# Minibinder design against a low-complexity protein from Limnothrix

The target is a low-complexity protein from Limnothrix, or possibly one domain of it.

Target sequence: MKTSHKTWTAAITFLLAGSLASVAWAQNTTDPQQFISGSARSCQGCDLQEANLSGISRVNARLRQAQLQLANLSDSNFEGSYFTCANLASANLRNTKLRFANFVDANLSGTDLRGADLRNVDLGGAIVDENTNFEGANLEGAKLWDSATLYRSGVDLRRIPRNVEGDLERVRCRNR

Starting binder: SIDERLLEIAKEALKNNDLDLAQAVFDIVFAYGDVEDPELDKQFEELHDEYHKKLTAKHDREQ

Every structure and binding outcome below comes from computation, with nothing measured by experiment.

## Mutant 1: Glu45Asp and Thr56Val

With aspartate in place of Glu45 and valine in place of Thr56, both in helix 3, the binder is predicted to bind more tightly than the starting design. Glu45 forms a salt bridge with the target's Arg62, and the shorter aspartate keeps it while also pairing with the target's Arg41. Thr56 only grazes the target, whereas valine, similar in shape but nonpolar, rests against the target's Phe100. Either change could account for the gain, and both enter the running best.

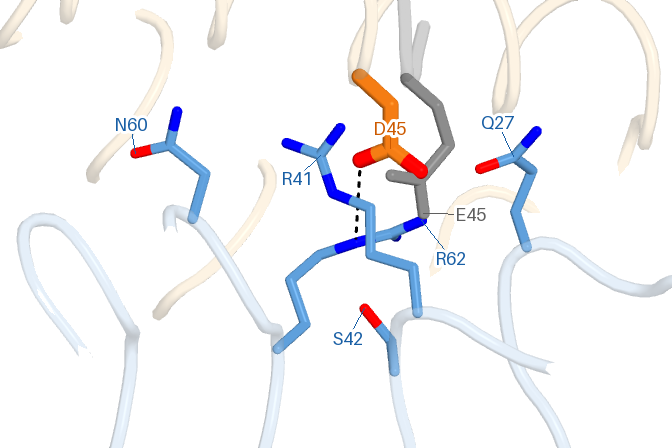
Glu45Asp near the target's Arg41 and Arg62, with the old side chain in gray, the new one in orange and target residues in blue. Dashes in these pictures mark polar contacts in a single prediction; only those that persist from model to model count as bonds in the text.

## Mutant 2: Asp60Ser

Serine in place of Asp60, late in helix 3, is predicted to make the binder bind more weakly than the running best. The aspartate forms a salt bridge with the target's Arg99, while the neutral serine finds no lasting partner. The binder's Ala31 also loses touch with the target's Thr84. Removing a negative charge beside an arginine is the likely cost, and Asp60 stays.

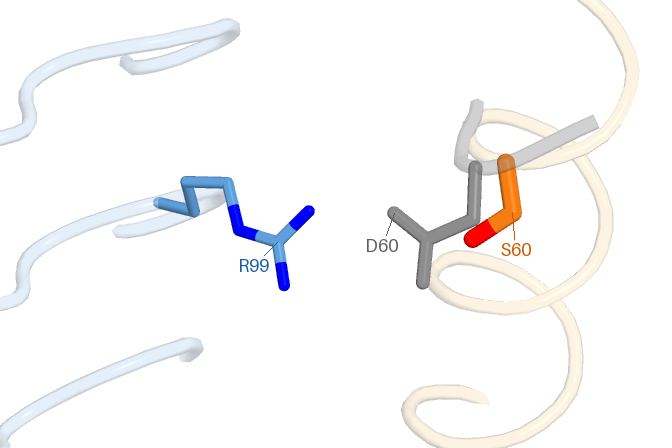
Asp60Ser beside the target's Arg99.

## Mutant 3: Phe30Ile

This mutant has isoleucine in place of Phe30, in helix 2, and is predicted to bind much more weakly. Phe30 lies against the target's Arg62 and Tyr82. Isoleucine touches both and even reaches the target's Arg64, but the binder's neighboring Ala31 comes away from the target's Tyr82 and Thr84. A flat aromatic ring probably fits against arginine and tyrosine in a way that a branched chain cannot. Phe30 is kept.

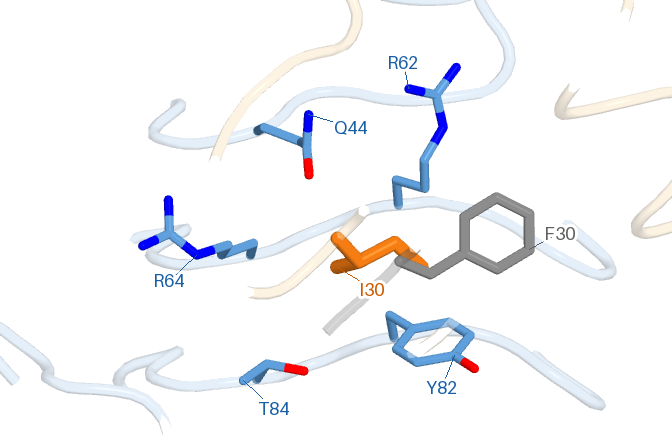
Phe30Ile among the target's Arg62, Arg64, Tyr82 and Thr84.

## Mutant 4: Phe26Tyr and Lys42Arg

Tyrosine in place of Phe26 and arginine in place of Lys42 give a binder that is predicted to bind more weakly. In helix 2, either ring at position 26 only brushes the target's Tyr82. In helix 3, Lys42 leans on the target's Gln27, a contact that arginine does not hold, and the binder's Asp45 sits less snugly against the target's Arg41. The visible losses are in helix 3, but the two mutations cannot be judged separately. Neither is adopted.

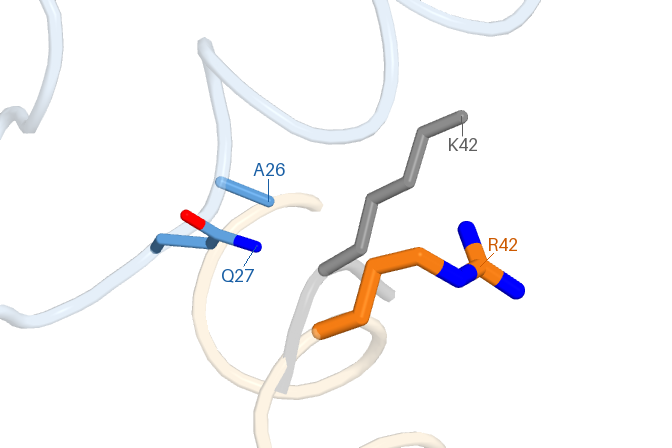
Lys42Arg next to the target's Ala26 and Gln27.

## Mutant 5: His48Tyr

With tyrosine in place of His48, in helix 3, the binder is predicted to bind more tightly. Histidine sits against the target's Asn60 and Tyr82. The longer tyrosine keeps these contacts and extends to the target's Gly80, hydrogen bonding to its backbone. That added reach seems to outweigh the hydrogen bonds lost between the binder's His52 and the target's Glu79, and between the binder's Asp27 backbone and the target's Tyr82. The binder's Asp45 also gains a hydrogen bond to the target's Gln27. Tyr48 joins the running best.

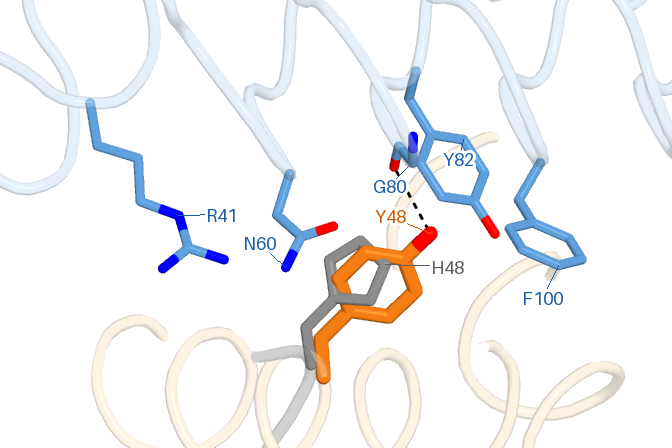
His48Tyr with the target's Asn60, Gly80 and Tyr82.

## Mutant 6: Phe30Val and His59Ala

A binder carrying valine in place of Phe30 and alanine in place of His59 is predicted to bind more weakly. Valine reaches the same target residues as isoleucine did, again without a ring. Near the end of helix 3, alanine is too small to keep histidine's contact with the target's Phe100. The binder settles differently, gaining some hydrogen bonds but losing the salt bridge from its Asp34 to the target's Arg64. Either lost ring may contribute, and both mutations are dropped.

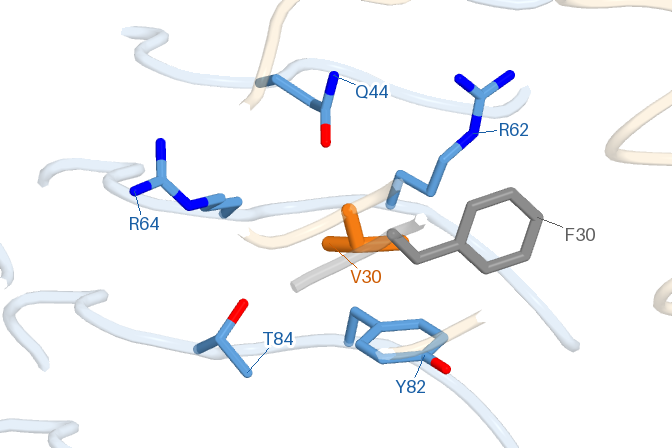
Phe30Val near the target's Arg62, Arg64 and Tyr82.

## Mutant 7: His52Leu

Here leucine stands in place of His52, in helix 3, and the binder is predicted to bind much more weakly. Histidine lies against the target's Asn60 and Glu79. Leucine touches both, along with the target's Gly80 and Phe100, while the binder's Asp45 loses its hydrogen bond to the target's Gln27. Despite the wider contact, a purely nonpolar side chain is probably a poor neighbor for an amide and a carboxylate. His52 remains.

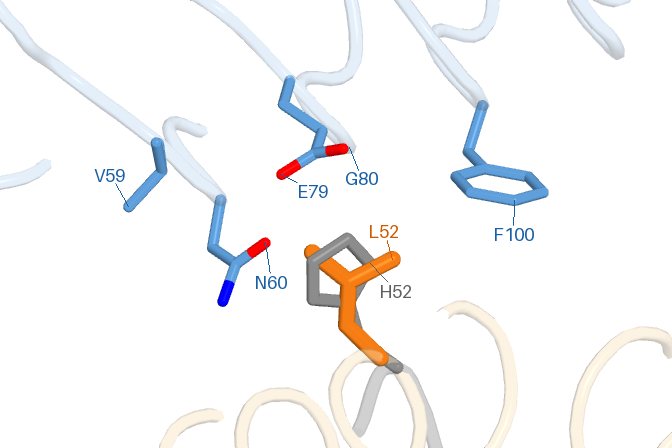
His52Leu amid the target's Asn60, Glu79, Gly80 and Phe100.

## Mutant 8: Ala31Gly

Glycine in place of Ala31, in helix 2, yields a binder predicted to bind more tightly. Alanine's methyl group meets the target's Thr84, whereas glycine only skims that area. The binder shifts on the target, and its His52 regains the hydrogen bond to the target's Glu79, although the backbone of its Asp45 loses one to the target's Arg41. Glycine usually destabilizes a helix, so the benefit may come from leaving room for a better overall fit. Gly31 is carried forward.

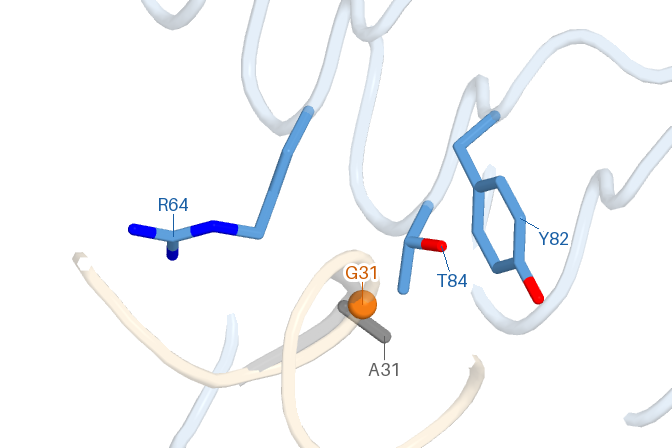
Ala31Gly by the target's Arg64, Tyr82 and Thr84, with the old binder overlaid on the new pose.

## Mutant 9: Phe30Pro and Tyr32Arg

With proline in place of Phe30 and arginine in place of Tyr32, the binder is predicted to bind much more weakly. Proline, which tends to disrupt helices, gives up the contacts with the target's Arg62 and Tyr82. Tyr32 rests on the target's Thr84 and Val171 and hydrogen bonds to its Asp105, and arginine retains none of this. The binder moves, and its Asp27 and Gly33 lose hydrogen bonds too. Much of helix 2's grip is gone, though the share due to each mutation is unknown. The running best is unchanged.

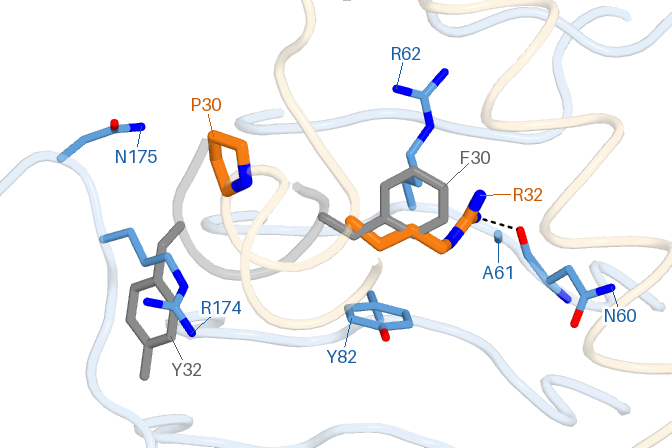
Phe30Pro and Tyr32Arg with the target's Asn60, Arg62, Tyr82 and Arg174, the old binder overlaid on the new pose.

## Mutant 10: Ile28Val

The mutant with valine in place of Ile28, in helix 2, is predicted to bind about as tightly as the running best. Isoleucine touches the target's Ile160, while valine meets its Val164 and Leu168 instead. The binder's Leu21 also picks up the target's Arg159. One hydrophobic contact appears to substitute for another, and Ile28 is retained.

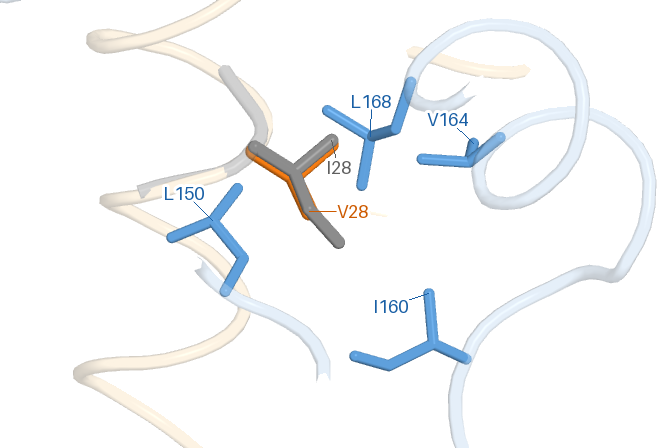
Ile28Val facing the target's Ile160, Val164 and Leu168.

## Mutant 11: Asp27Arg

When arginine is put in place of Asp27, in helix 2, the binder is predicted to bind more weakly. The aspartate hydrogen bonds to the target's Tyr82 and Asn102, but lies near the like charge of the target's Asp122. Arginine turns that repulsion into a salt bridge, at the price of those hydrogen bonds and a change in how the binder sits. The short side chain's hydrogen bonds seem to be worth more than the new charge pair, so Asp27 stays.

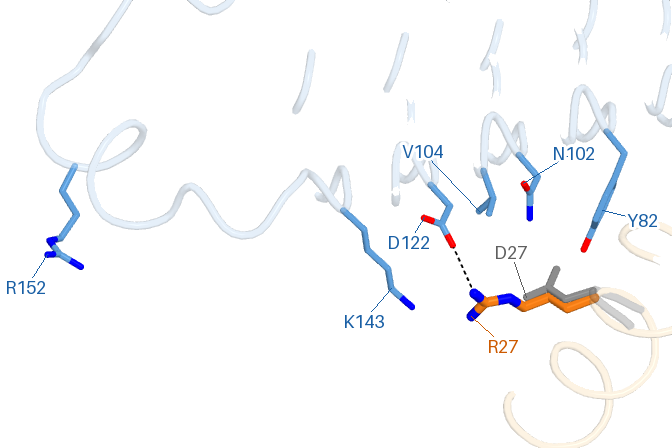
Asp27Arg near the target's Tyr82, Asn102 and Asp122.

## Mutant 12: Asp60Glu

With glutamate in place of Asp60, the binder is predicted to bind about equally well. Glutamate does not maintain the salt bridge to the target's Arg99, while the binder's Leu21 and Ile28 gain contacts with the target's Arg159 and Leu150, respectively. Since serine here was unfavorable, a negative charge in the area may matter more than a fixed salt bridge, or the distant gains may compensate. The running best keeps Asp60.

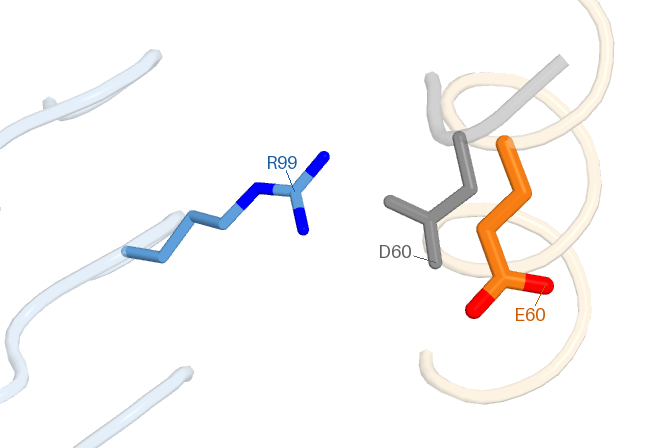
Asp60Glu beside the target's Arg99.

## Mutant 13: His52Leu

Leucine in place of His52, now on the binder that carries Gly31, is predicted to make it bind much more weakly. This time histidine has a hydrogen bond to the target's Glu79 to lose. Leucine also leaves the target's Asn60, touching Gly80 and Phe100 as the binder repositions. The penalty appears whether or not that hydrogen bond is present beforehand, which suggests that the site favors histidine's polar ring more generally. His52 is kept.

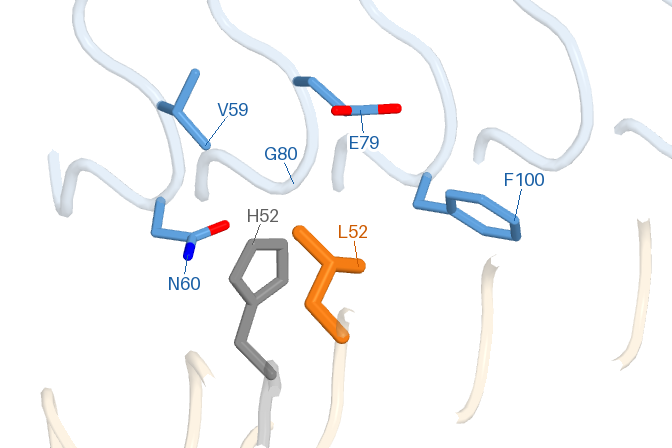
His52Leu with the target's Asn60, Glu79, Gly80 and Phe100.

## Mutant 14: Ile2Glu

This binder has glutamate in place of Ile2, at the start of helix 1, and is predicted to bind with much the same strength. Isoleucine touches the target's Asn163 and Val164, and glutamate makes no persistent contact. That peripheral patch therefore seems to contribute little. The mutation is not taken up.

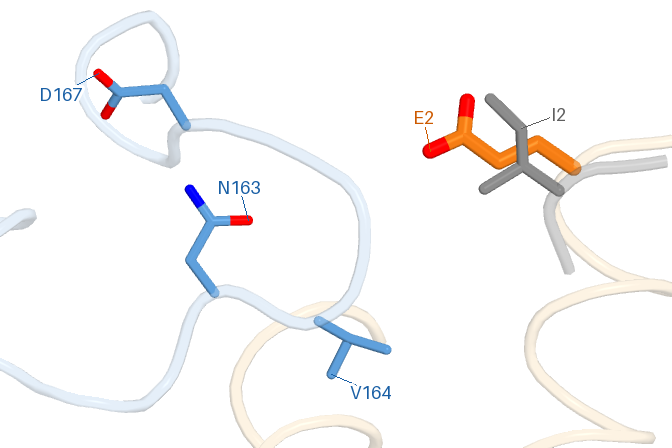
Ile2Glu near the target's Asn163, Val164 and Asp167.

## Mutant 15: Gly31Ala and His59Tyr

Alanine in place of Gly31, together with tyrosine in place of His59, gives a binder predicted to bind more weakly. The restored methyl group presses on the target's Tyr82 and Thr84, and the binder's His52 loses its hydrogen bond to the target's Glu79. Tyrosine keeps histidine's contact with the target's Phe100 and adds one with its Asn120. Undoing the glycine of mutant 8 could explain the loss, but tyrosine's own effect is not isolated. Gly31 and His59 remain.

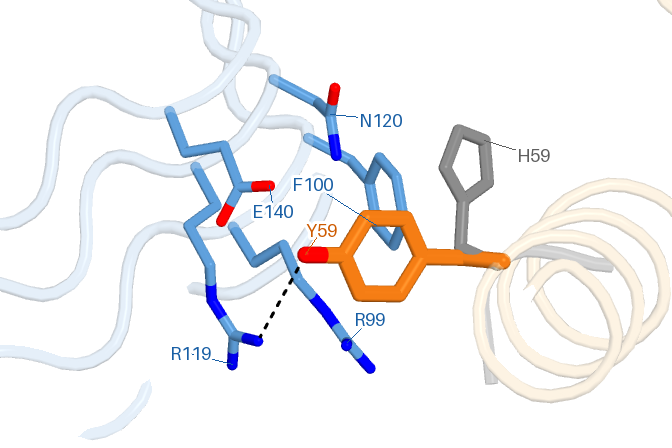
His59Tyr near the target's Arg99, Phe100 and Asn120.

## Mutant 16: Phe26Leu

With leucine in place of Phe26, the binder is predicted to bind more weakly. Both side chains make only glancing contact with the target's Tyr82, so direct contacts do not explain the result. The binder's adjacent Asp27 does lose its hydrogen bond to the target's Asn102, hinting that phenylalanine helps to position helix 2. Phe26 stays.

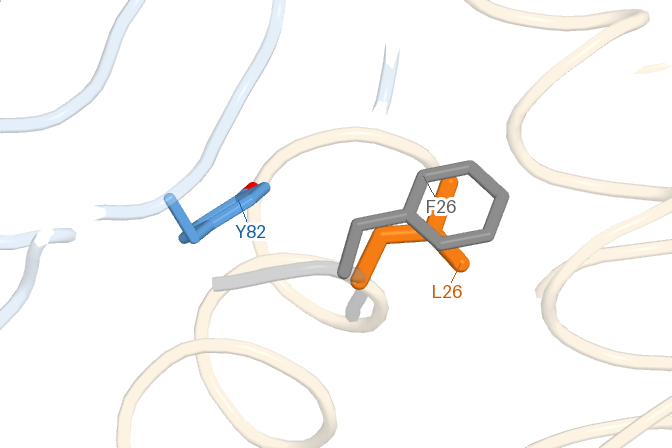
Phe26Leu beside the target's Tyr82.

## Mutant 17: Asp41Val

The binder with valine in place of Asp41, in helix 3, is predicted to bind more weakly. Aspartate forms a salt bridge with the target's Arg62, which the uncharged valine hardly reaches. A backbone hydrogen bond to the target's Arg64 also moves from the binder's Gly33 to its Gly31. The lost charge pair is the simplest explanation, and Asp41 is retained.

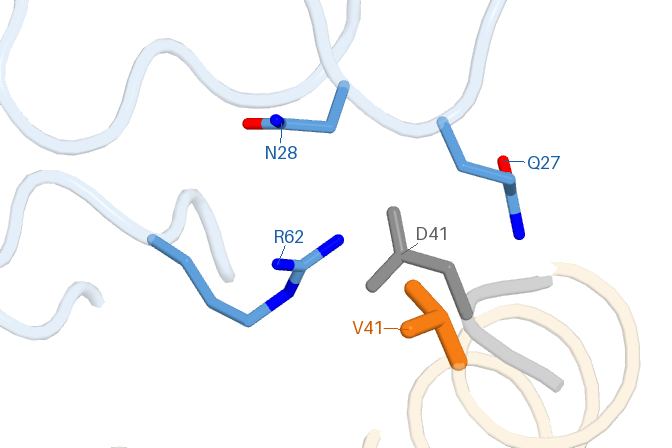
Asp41Val near the target's Gln27, Asn28 and Arg62.

## Mutant 18: Gly33Glu

Glutamate in place of Gly33, in the loop after helix 2, leaves the binder predicted to bind about as tightly as before. Both residues hydrogen bond to the target's Arg64 through the backbone, even though the binder's placement changes. The new side chain finds no partner, which probably explains the lack of effect. Gly33 stays in the running best.

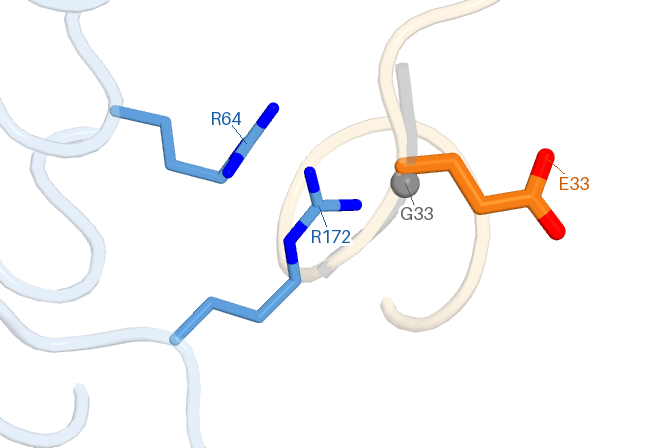
Gly33Glu near the target's Arg64 and Arg172.

## The final design and what the target favors

The best design overall is mutant 8, which carries Ala31Gly, Glu45Asp, His48Tyr and Thr56Val. It is predicted to bind much more tightly than the starting binder, and its interface is modelled with confidence.

Final binder: SIDERLLEIAKEALKNNDLDLAQAVFDIVFGYGDVEDPELDKQFDELYDEYHKKLVAKHDREQ

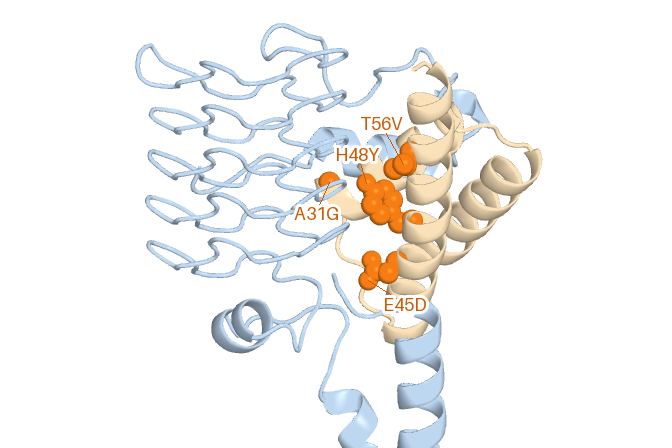
The whole final complex, with the target in pale blue, the binder in pale orange and the side chains that differ from the start as orange spheres.

The predictions favor a binder that meets this target's arginines with acidic side chains. In helix 3, the binder's Asp41, Asp45 and Asp49 pair with the target's Arg41 and Arg62, and its Asp60 pairs with the target's Arg99. The binder's loop residue Asp34 does the same for the target's Arg64. Neutral replacements at binder positions 41 and 60 are disfavored.

Around the target's Asn60, Glu79 and Tyr82, the models prefer rings on the binder: phenylalanine at 30, tyrosine at 48 and histidine at 52. Helix 2 also does best with aspartate at 27 for its hydrogen bonds, phenylalanine at 26 and the small glycine at 31. The binder's Tyr32 adds contacts there, and its Leu55, Val56 and His59 cover the target's Phe100, though none of these four was changed on its own. Binder positions 2, 28 and 33 tolerate the substitutions tried.

The predictions argue most strongly against aliphatic side chains at binder positions 30 and 52, even when they touch more of the target. They also argue against giving up Asp27's hydrogen bonds for a salt bridge.